Engineer: The surface this nanobody covers, on a plasmid stabilization protein from Opitutae, spans helices and the N-terminal stretch, mixing hydrophobic and charged side chains.

The target is: MPVELRLSKRFLKSLQKLSDEEHARVEDALIRLQKIWGAPHQHTGLSIRRLHSGYFECRAGLDLRIVYRISLDGLEIVLAGNHDDVRRLLRNE

The starting binder is: QVQLVESGGGLVQAGGSLRLSCAASGSISSASRAGWYRQAPGKQRELVAAISIVGRIKYADSVKGRFTLSRDNAKNTVYLQMNSLKPEDTAVYYCNVLGAYDYWGQGTQVTVSS

The predicted pose of the binder on its target:
């Protein structure tokens, strides 16, 4: 079954400061994240890691990351940003 | 399995308008890229217009200002309003939805006579 991908308001706001190229990289990573959910042995290129407070992170580029949470039926996408943006998110949680 | 069904193509005179619709036969995540591509005989398939996962719309330079893409997620339908049509817009138009899976329609012919 295909994974549900929910885009939070915080995530949508975080996209506003990204360039067109960065936006495209985030979209490609989200498409790839959806595809590998049903095939977990295919994690190549996303560099998924667990963060504290129940968050996960995957890479969308050298300095660009996507933070998400896993739910029963899918993923909630919380933020797209750099190291500092992720650190700020985790500090407030 | 989801199928995409295009409609709204046909023969139209230059300067005329057509509205293409692409309806999905099943449930598709709203977090998917959707749009239209076209292919004229002897040419490679090219992007016409696409709406990103987050709602940003990109148009080919050749159609900007004339074509308008919209998406109704509640109806699982993508629309392409084509105004001020030119003979060079003649092509088979394909709907595409990309997310967990890559879906393509069978195509609808648009023919613009001079």
């Amino acid at each position: 079954m295909p994974v549900e991908l929910r885009l939070s308001k915080r995530f949508l706001k975080s996209l506003q400061k990204l360039s067109d190229e960065e936006h495209a990289r985030v979209e490609d990573a989200l498409i790839r994240l959806q595809k590998i959910w049903g095939a977990p042995h295919q994690h190549t290129g996303l560099s998924i890691r667990r963060l504290h407070s129940g968050y996960f992170e995957c890479r969308a580029g050298l300095d660009l990351r996507i933070v998400y949470r896993i739910s029963l039926d899918g993923l909630e996408i919380v933020l797209a940003g750099n190291h500092d943006d992720v650190r700020r998110l985790l500090r407030n949680e | 399995q989801v199928q995409l069904v295009e409609s709204g193509g046909g023969l139209v005179q230059a300067g005329g308008s057509l509205r293409l619709s692409c309806a999905a036969s099943g449930s598709i995540s709203s977090a998917s890229r959707a749009g239209w591509y076209r292919q004229a005989p002897g040419k490679q398939r090219e992007l016409v217009a696409a709406i990103s996962i987050v709602g940003r719309i990109k148009y080919a330079d050749s159609v900007k200002g004339r074509f308008t893409l919209s998406r109704d997620n509640a109806k699982n339908t993508v629309y392409l309003q084509m105004n001020s049509l030119k003979p060079e817009d003649t092509a088979v138009y394909y709907c595409n939805v990309l997310g967990a899976y890559d879906y393509w329609g069978q195509g609808t012919q648009v023919t613009v006579s001079s």

Analyst: All structures and outcomes here are computed, not measured. Numbering runs sequentially along each chain rather than by an antibody scheme. Changes are always in the binder, and the residues they contact are the target's.

Engineer: If V54Y+Y101I were made, would binding suffer?

Analyst: No, predicted binding improves, making this the incumbent. In CDR2, Val54 touches target Leu12, Leu15 and His23. The larger Tyr54 trades Leu12 for Phe11 and Glu27 and hydrogen-bonds to the His23 backbone. In CDR3, Ile101 gives up the tyrosine's contact with Pro2, so the ring at 54 seems the likelier contributor.

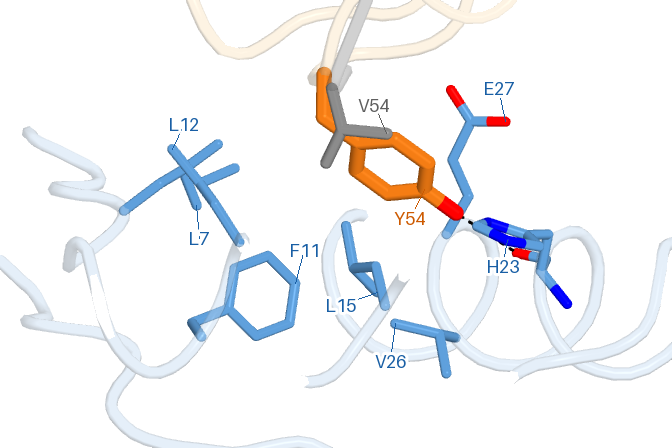
V54Y near target Phe11, Leu15 and His23, with the old side chain gray, the new one orange and target residues blue. Only one of the repeated predictions is pictured each time, with dashes for its possible hydrogen bonds; some don't hold up in repeat predictions, and the text doesn't count them.

Engineer: In the model, does S29R+A31S+Y54F+L98D tighten or loosen the complex?

Analyst: It tightens the modelled complex and becomes the incumbent. Phe54, with no hydroxyl, leaves His23 and adds hydrophobic Leu7, Val26 and Leu30. Where Leu98 in CDR3 only grazes Ile31, Asp98 forms a salt bridge with Lys35, displacing binder Asp102. In CDR1, Arg29 reaches Pro2, Ser31 keeps the alanine's contacts, and the unchanged Arg33 pairs with Glu27 and Asp28. No single change can take the credit.

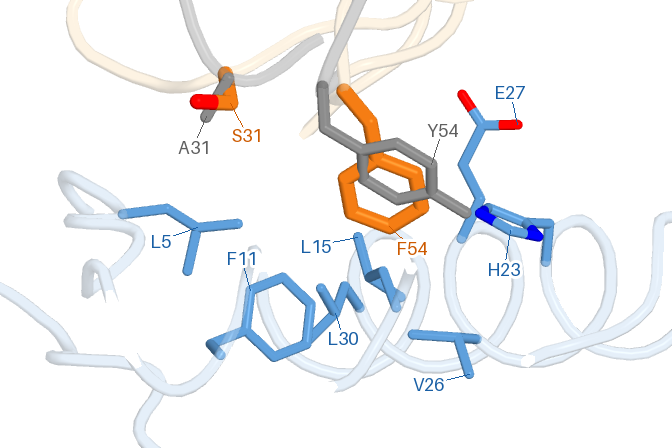
Y54F and A31S with target Leu5, Phe11, Leu15, Val26 and Leu30.

Engineer: Would R29S+S31A+F54L+I101F strengthen the grip?

Analyst: No, the predicted grip weakens. Leu54 retains only Phe11 and Leu15, probably filling the hydrophobic patch less well than a ring. Ser29 swaps Pro2 for a hydrogen bond to Gln34, while positions 31 and 101 contribute much as before.

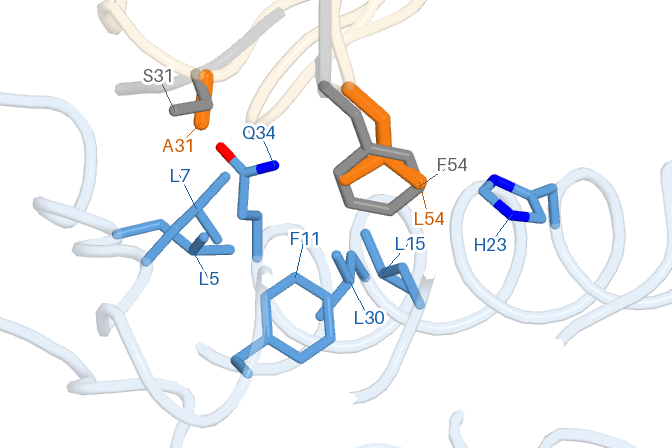
F54L and S31A with target Leu5, Phe11, Leu15 and Gln34.

Engineer: Does R56L+A100T bind less or more avidly than the incumbent?

Analyst: About equally, by prediction, so the incumbent stays. Leu56 in CDR2 loses the arginine's salt bridge to Asp20 and hydrogen bond to His23. Thr100 in CDR3 adds a hydrogen bond to the Val3 backbone. Either these offset each other or neither matters much.

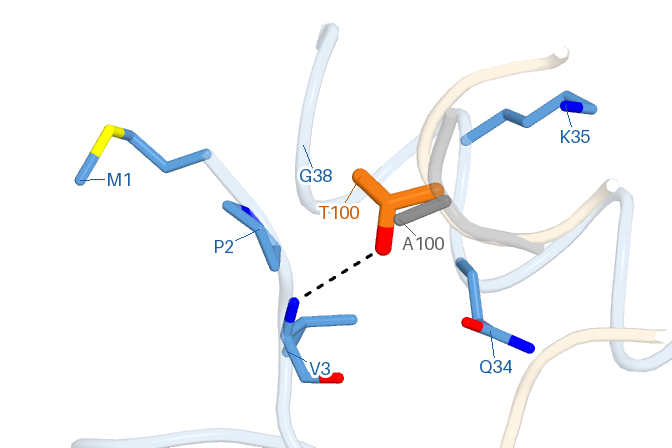
A100T with target Pro2, Val3 and Gln34.

Engineer: Would you expect R33Q+G99T to help engagement?

Analyst: No, it should hinder engagement greatly, and the model cannot place this mutant reliably. Neutral glutamine cannot replace Arg33's salt bridges to Glu27 and Asp28. Gly99 in CDR3 hydrogen-bonds to Lys35 through its backbone, an approach that threonine might obstruct.

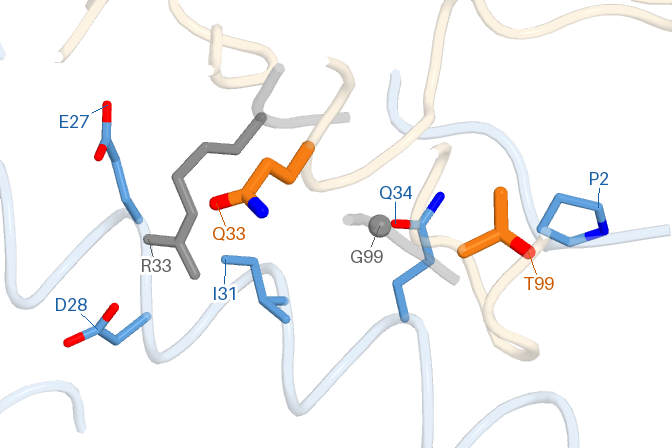
R33Q and G99T with target Glu27, Asp28 and Ile31.

Engineer: If S30M+D98Y were made, would binding suffer?

Analyst: Yes, predicted binding suffers badly. Tyr98 rests against Ile31 but forfeits the Lys35 salt bridge, and binder Ser31 loses Leu5 and Gln34. Position 30 in CDR1 has no consistent partner either way, which points toward the lost charge.

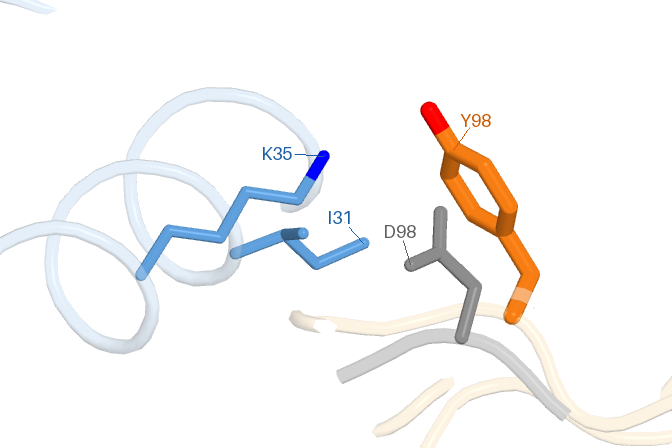
D98Y with target Ile31 and Lys35.

Engineer: Does S31A+G99S tighten or loosen the modelled complex?

Analyst: It loosens it. Ala31 keeps the serine's contacts, but Ser99 loses glycine's backbone bond to Lys35, and neighbouring binder Ala100 lets go of Pro2 and its bond to Gln34. Even a small side chain at 99 may disturb this loop.

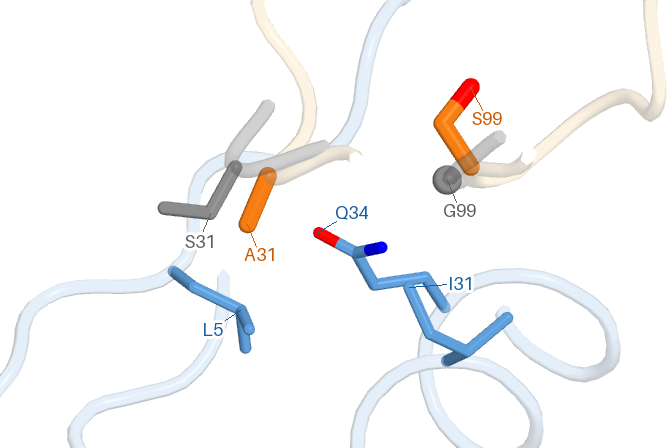
S31A and G99S with target Leu5, Ile31 and Gln34.

Engineer: Would S52L+I101V strengthen the grip?

Analyst: No, the computed grip is weaker. In CDR2, Leu52 presses against Glu27, which serine only brushes, while binder Arg33 stops packing there, perhaps crowded out. Position 101 stays peripheral.

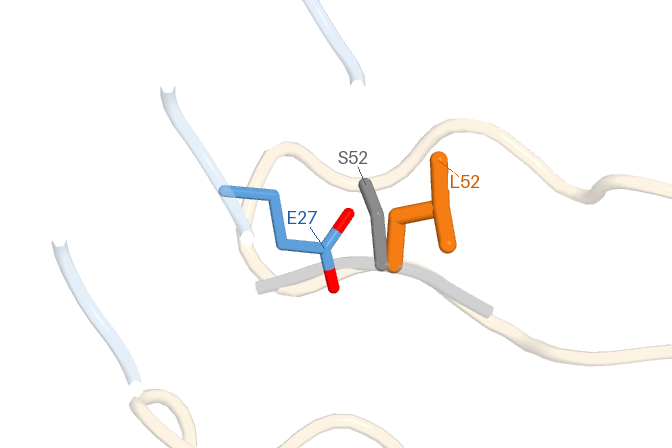
S52L with target Glu27.

Engineer: Does S52T+R56T bind less or more avidly than the incumbent?

Analyst: More avidly in the prediction, and it takes over as incumbent. Thr52 also meets Glu27, but Arg33 keeps its place, possibly because threonine is smaller than leucine. Thr56 gives up Asp20 and His23, and binder Phe54 loses Leu7, so contacts explain the gain only partly.

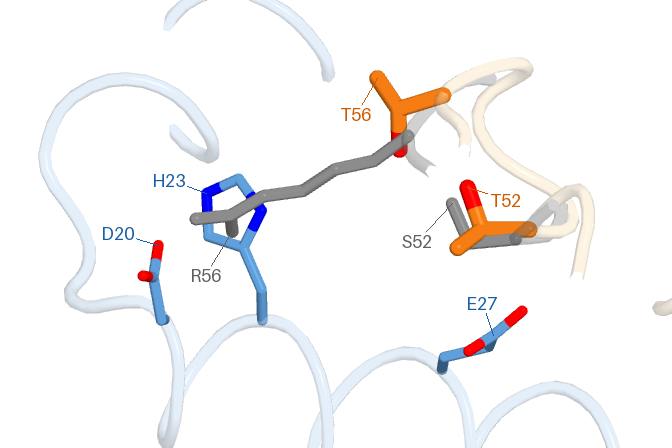
R56T and S52T with target Asp20, His23 and Glu27.

Engineer: Would you expect R29I+F54Y+D98G+G99L to help engagement?

Analyst: No, it should hinder it severely, with no trustworthy binding mode emerging. The mutant removes Asp98's charge, the glycine at 99, and Arg29, which in this incumbent also pairs with Glu4. Tyr54 appears in an earlier improvement, so it is a less likely culprit.

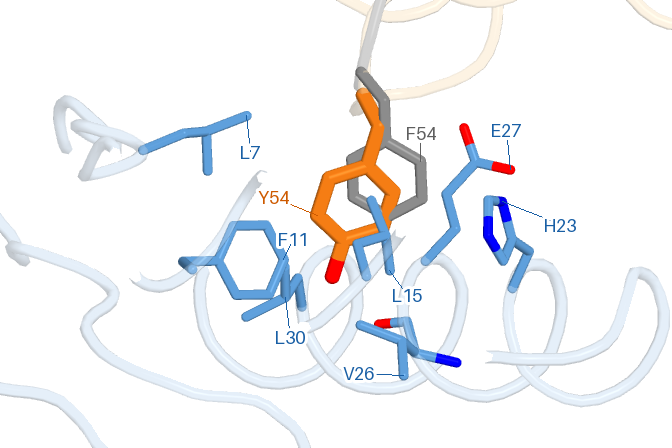
F54Y, laid onto the earlier design's pose, with target Phe11, Leu15 and Val26.

Engineer: If I53A+D98S were made, would binding suffer?

Analyst: Yes, heavily, according to the model. Ala53 in CDR2 keeps the backbone bond to Glu27 but falls short of Leu30 and Ile31, which isoleucine covers. Ser98 loses the Lys35 salt bridge. Binder Asp102 picks it up, evidently without making good the combined losses.

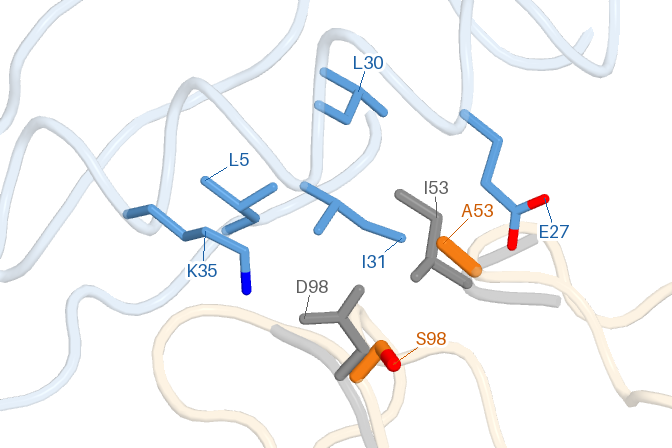
I53A and D98S with target Glu27, Leu30, Ile31 and Lys35.

Engineer: In the model, does S31G+R33Q+G99S+A100F tighten or loosen the complex?

Analyst: It loosens it greatly, leaving the binder's position uncertain. Arg33's charge and Gly99 go again, along with the serine side chain near Leu5. Phenylalanine may also be too bulky where Ala100 sits against Pro2 and Gln34.

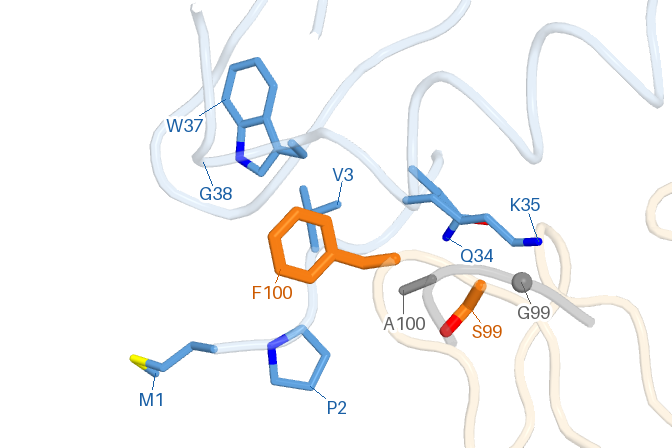
A100F and G99S with target Pro2, Gln34 and Lys35.

Engineer: Would R33L+I53V strengthen the grip?

Analyst: No, the predicted grip is far weaker, without a dependable docking. Leucine offers acidic Glu27 and Asp28 no countercharge, and valine shortens the side chain covering Leu30 and Ile31. Gly99 is intact here, which strengthens the case against losing Arg33.

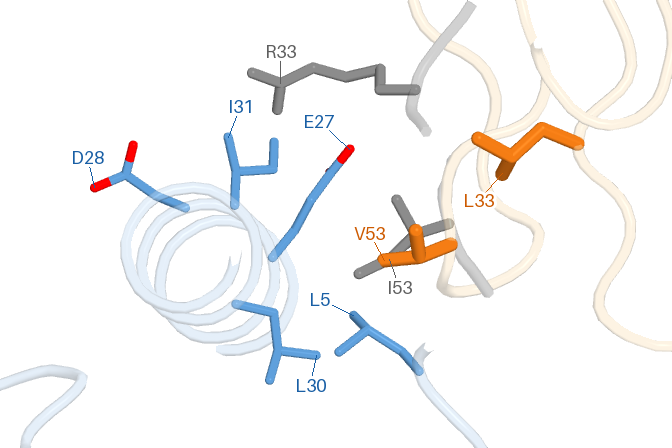
I53V and R33L with target Glu27, Asp28, Leu30 and Ile31.

Engineer: Does S31D+R33L bind less or more avidly than the incumbent?

Analyst: Far less avidly by prediction, and again the placement is unresolved. Besides removing Arg33's salt bridges, the mutant puts a negative charge at the position facing hydrophobic Leu5, probably a poor match.

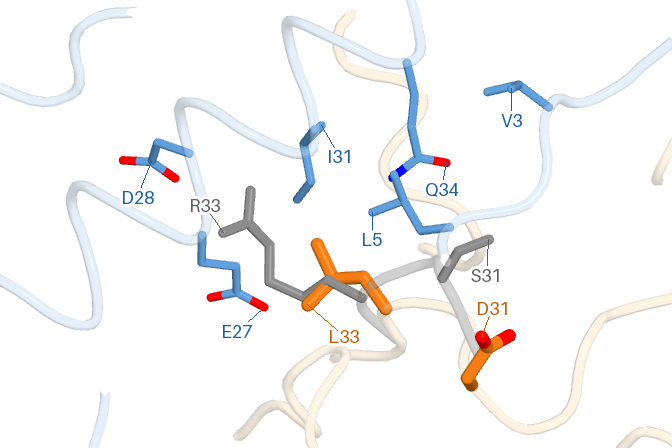
R33L and S31D, laid onto the earlier design's pose, with target Leu5, Glu27 and Asp28.

Engineer: Would you expect R29Y+K58F to help engagement?

Analyst: No, it should hinder it. Tyr29 loses Pro2 and the Glu4 salt bridge, and Phe58 in CDR2 loses lysine's faint touch on Ala24. Neither ring finds a lasting partner. Binder Ser31 gains a bond to the Leu5 backbone, but Ile53 slips off Ile31.

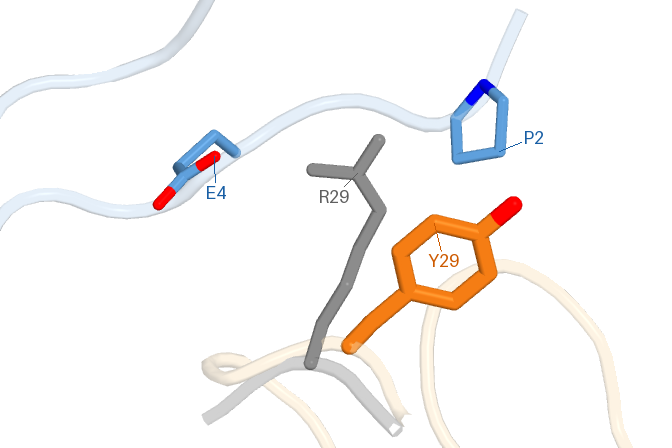
R29Y with target Pro2 and Glu4.

Engineer: If R33I+G99N were made, would binding suffer?

Analyst: Yes, predicted binding suffers greatly, and no credible complex emerges. Isoleucine at 33 cannot pair with the target's acids, and Asn99 adds bulk where glycine's backbone meets Lys35. Their effects cannot be separated.

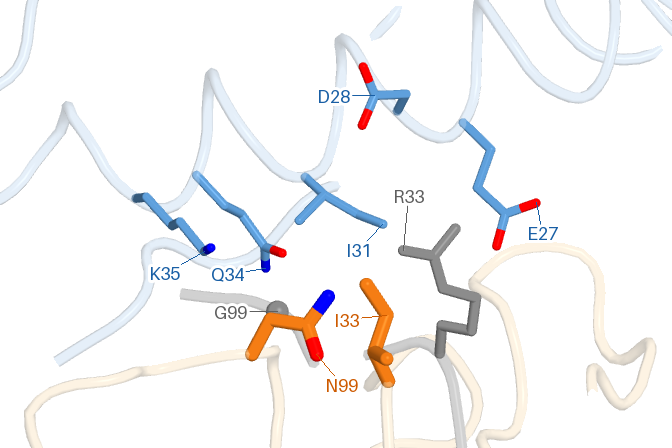
R33I and G99N with target Glu27, Asp28 and Lys35.

Engineer: Which design is best overall?

Analyst: The incumbent carrying S29R+A31S+S52T+V54F+R56T+L98D+Y101I. Its predicted binding is far better than the start's, with a confidently modelled interface.

Its sequence is: QVQLVESGGGLVQAGGSLRLSCAASGSIRSSSRAGWYRQAPGKQRELVAAITIFGTIKYADSVKGRFTLSRDNAKNTVYLQMNSLKPEDTAVYYCNVDGAIDYWGQGTQVTVSS

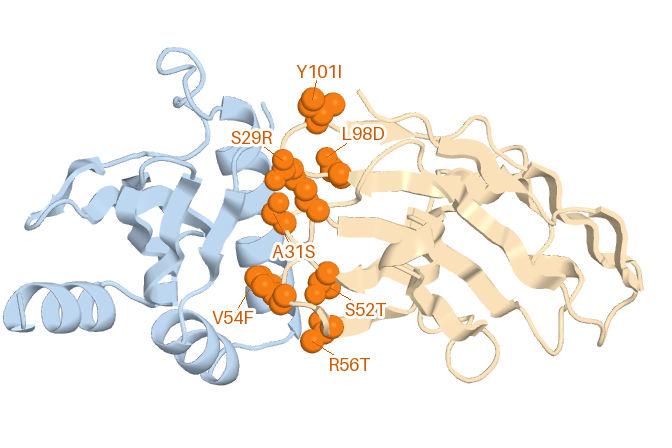
The whole final complex, with the target pale blue, the binder pale orange and side chains that differ from the start as orange spheres.

Engineer: What does this target want from a binder?

Analyst: The predictions favor matched charges around a hydrophobic core, though every mutant combines changes, so individual roles are inferred. They favor Arg33 against target Glu27 and Asp28, Asp98 against Lys35, and Arg29 near Pro2 and Glu4. The core wants an aromatic ring at 54, best seen as phenylalanine against Phe11, Leu15 and Val26, and Ile53 over Leu30 and Ile31. Small residues suit positions 31, 52 and 100, with glycine at 99, while Arg56 appears dispensable. The predictions argue against removing the charge at 29, 33 or 98, shrinking 53 or 54, or adding a side chain at 99.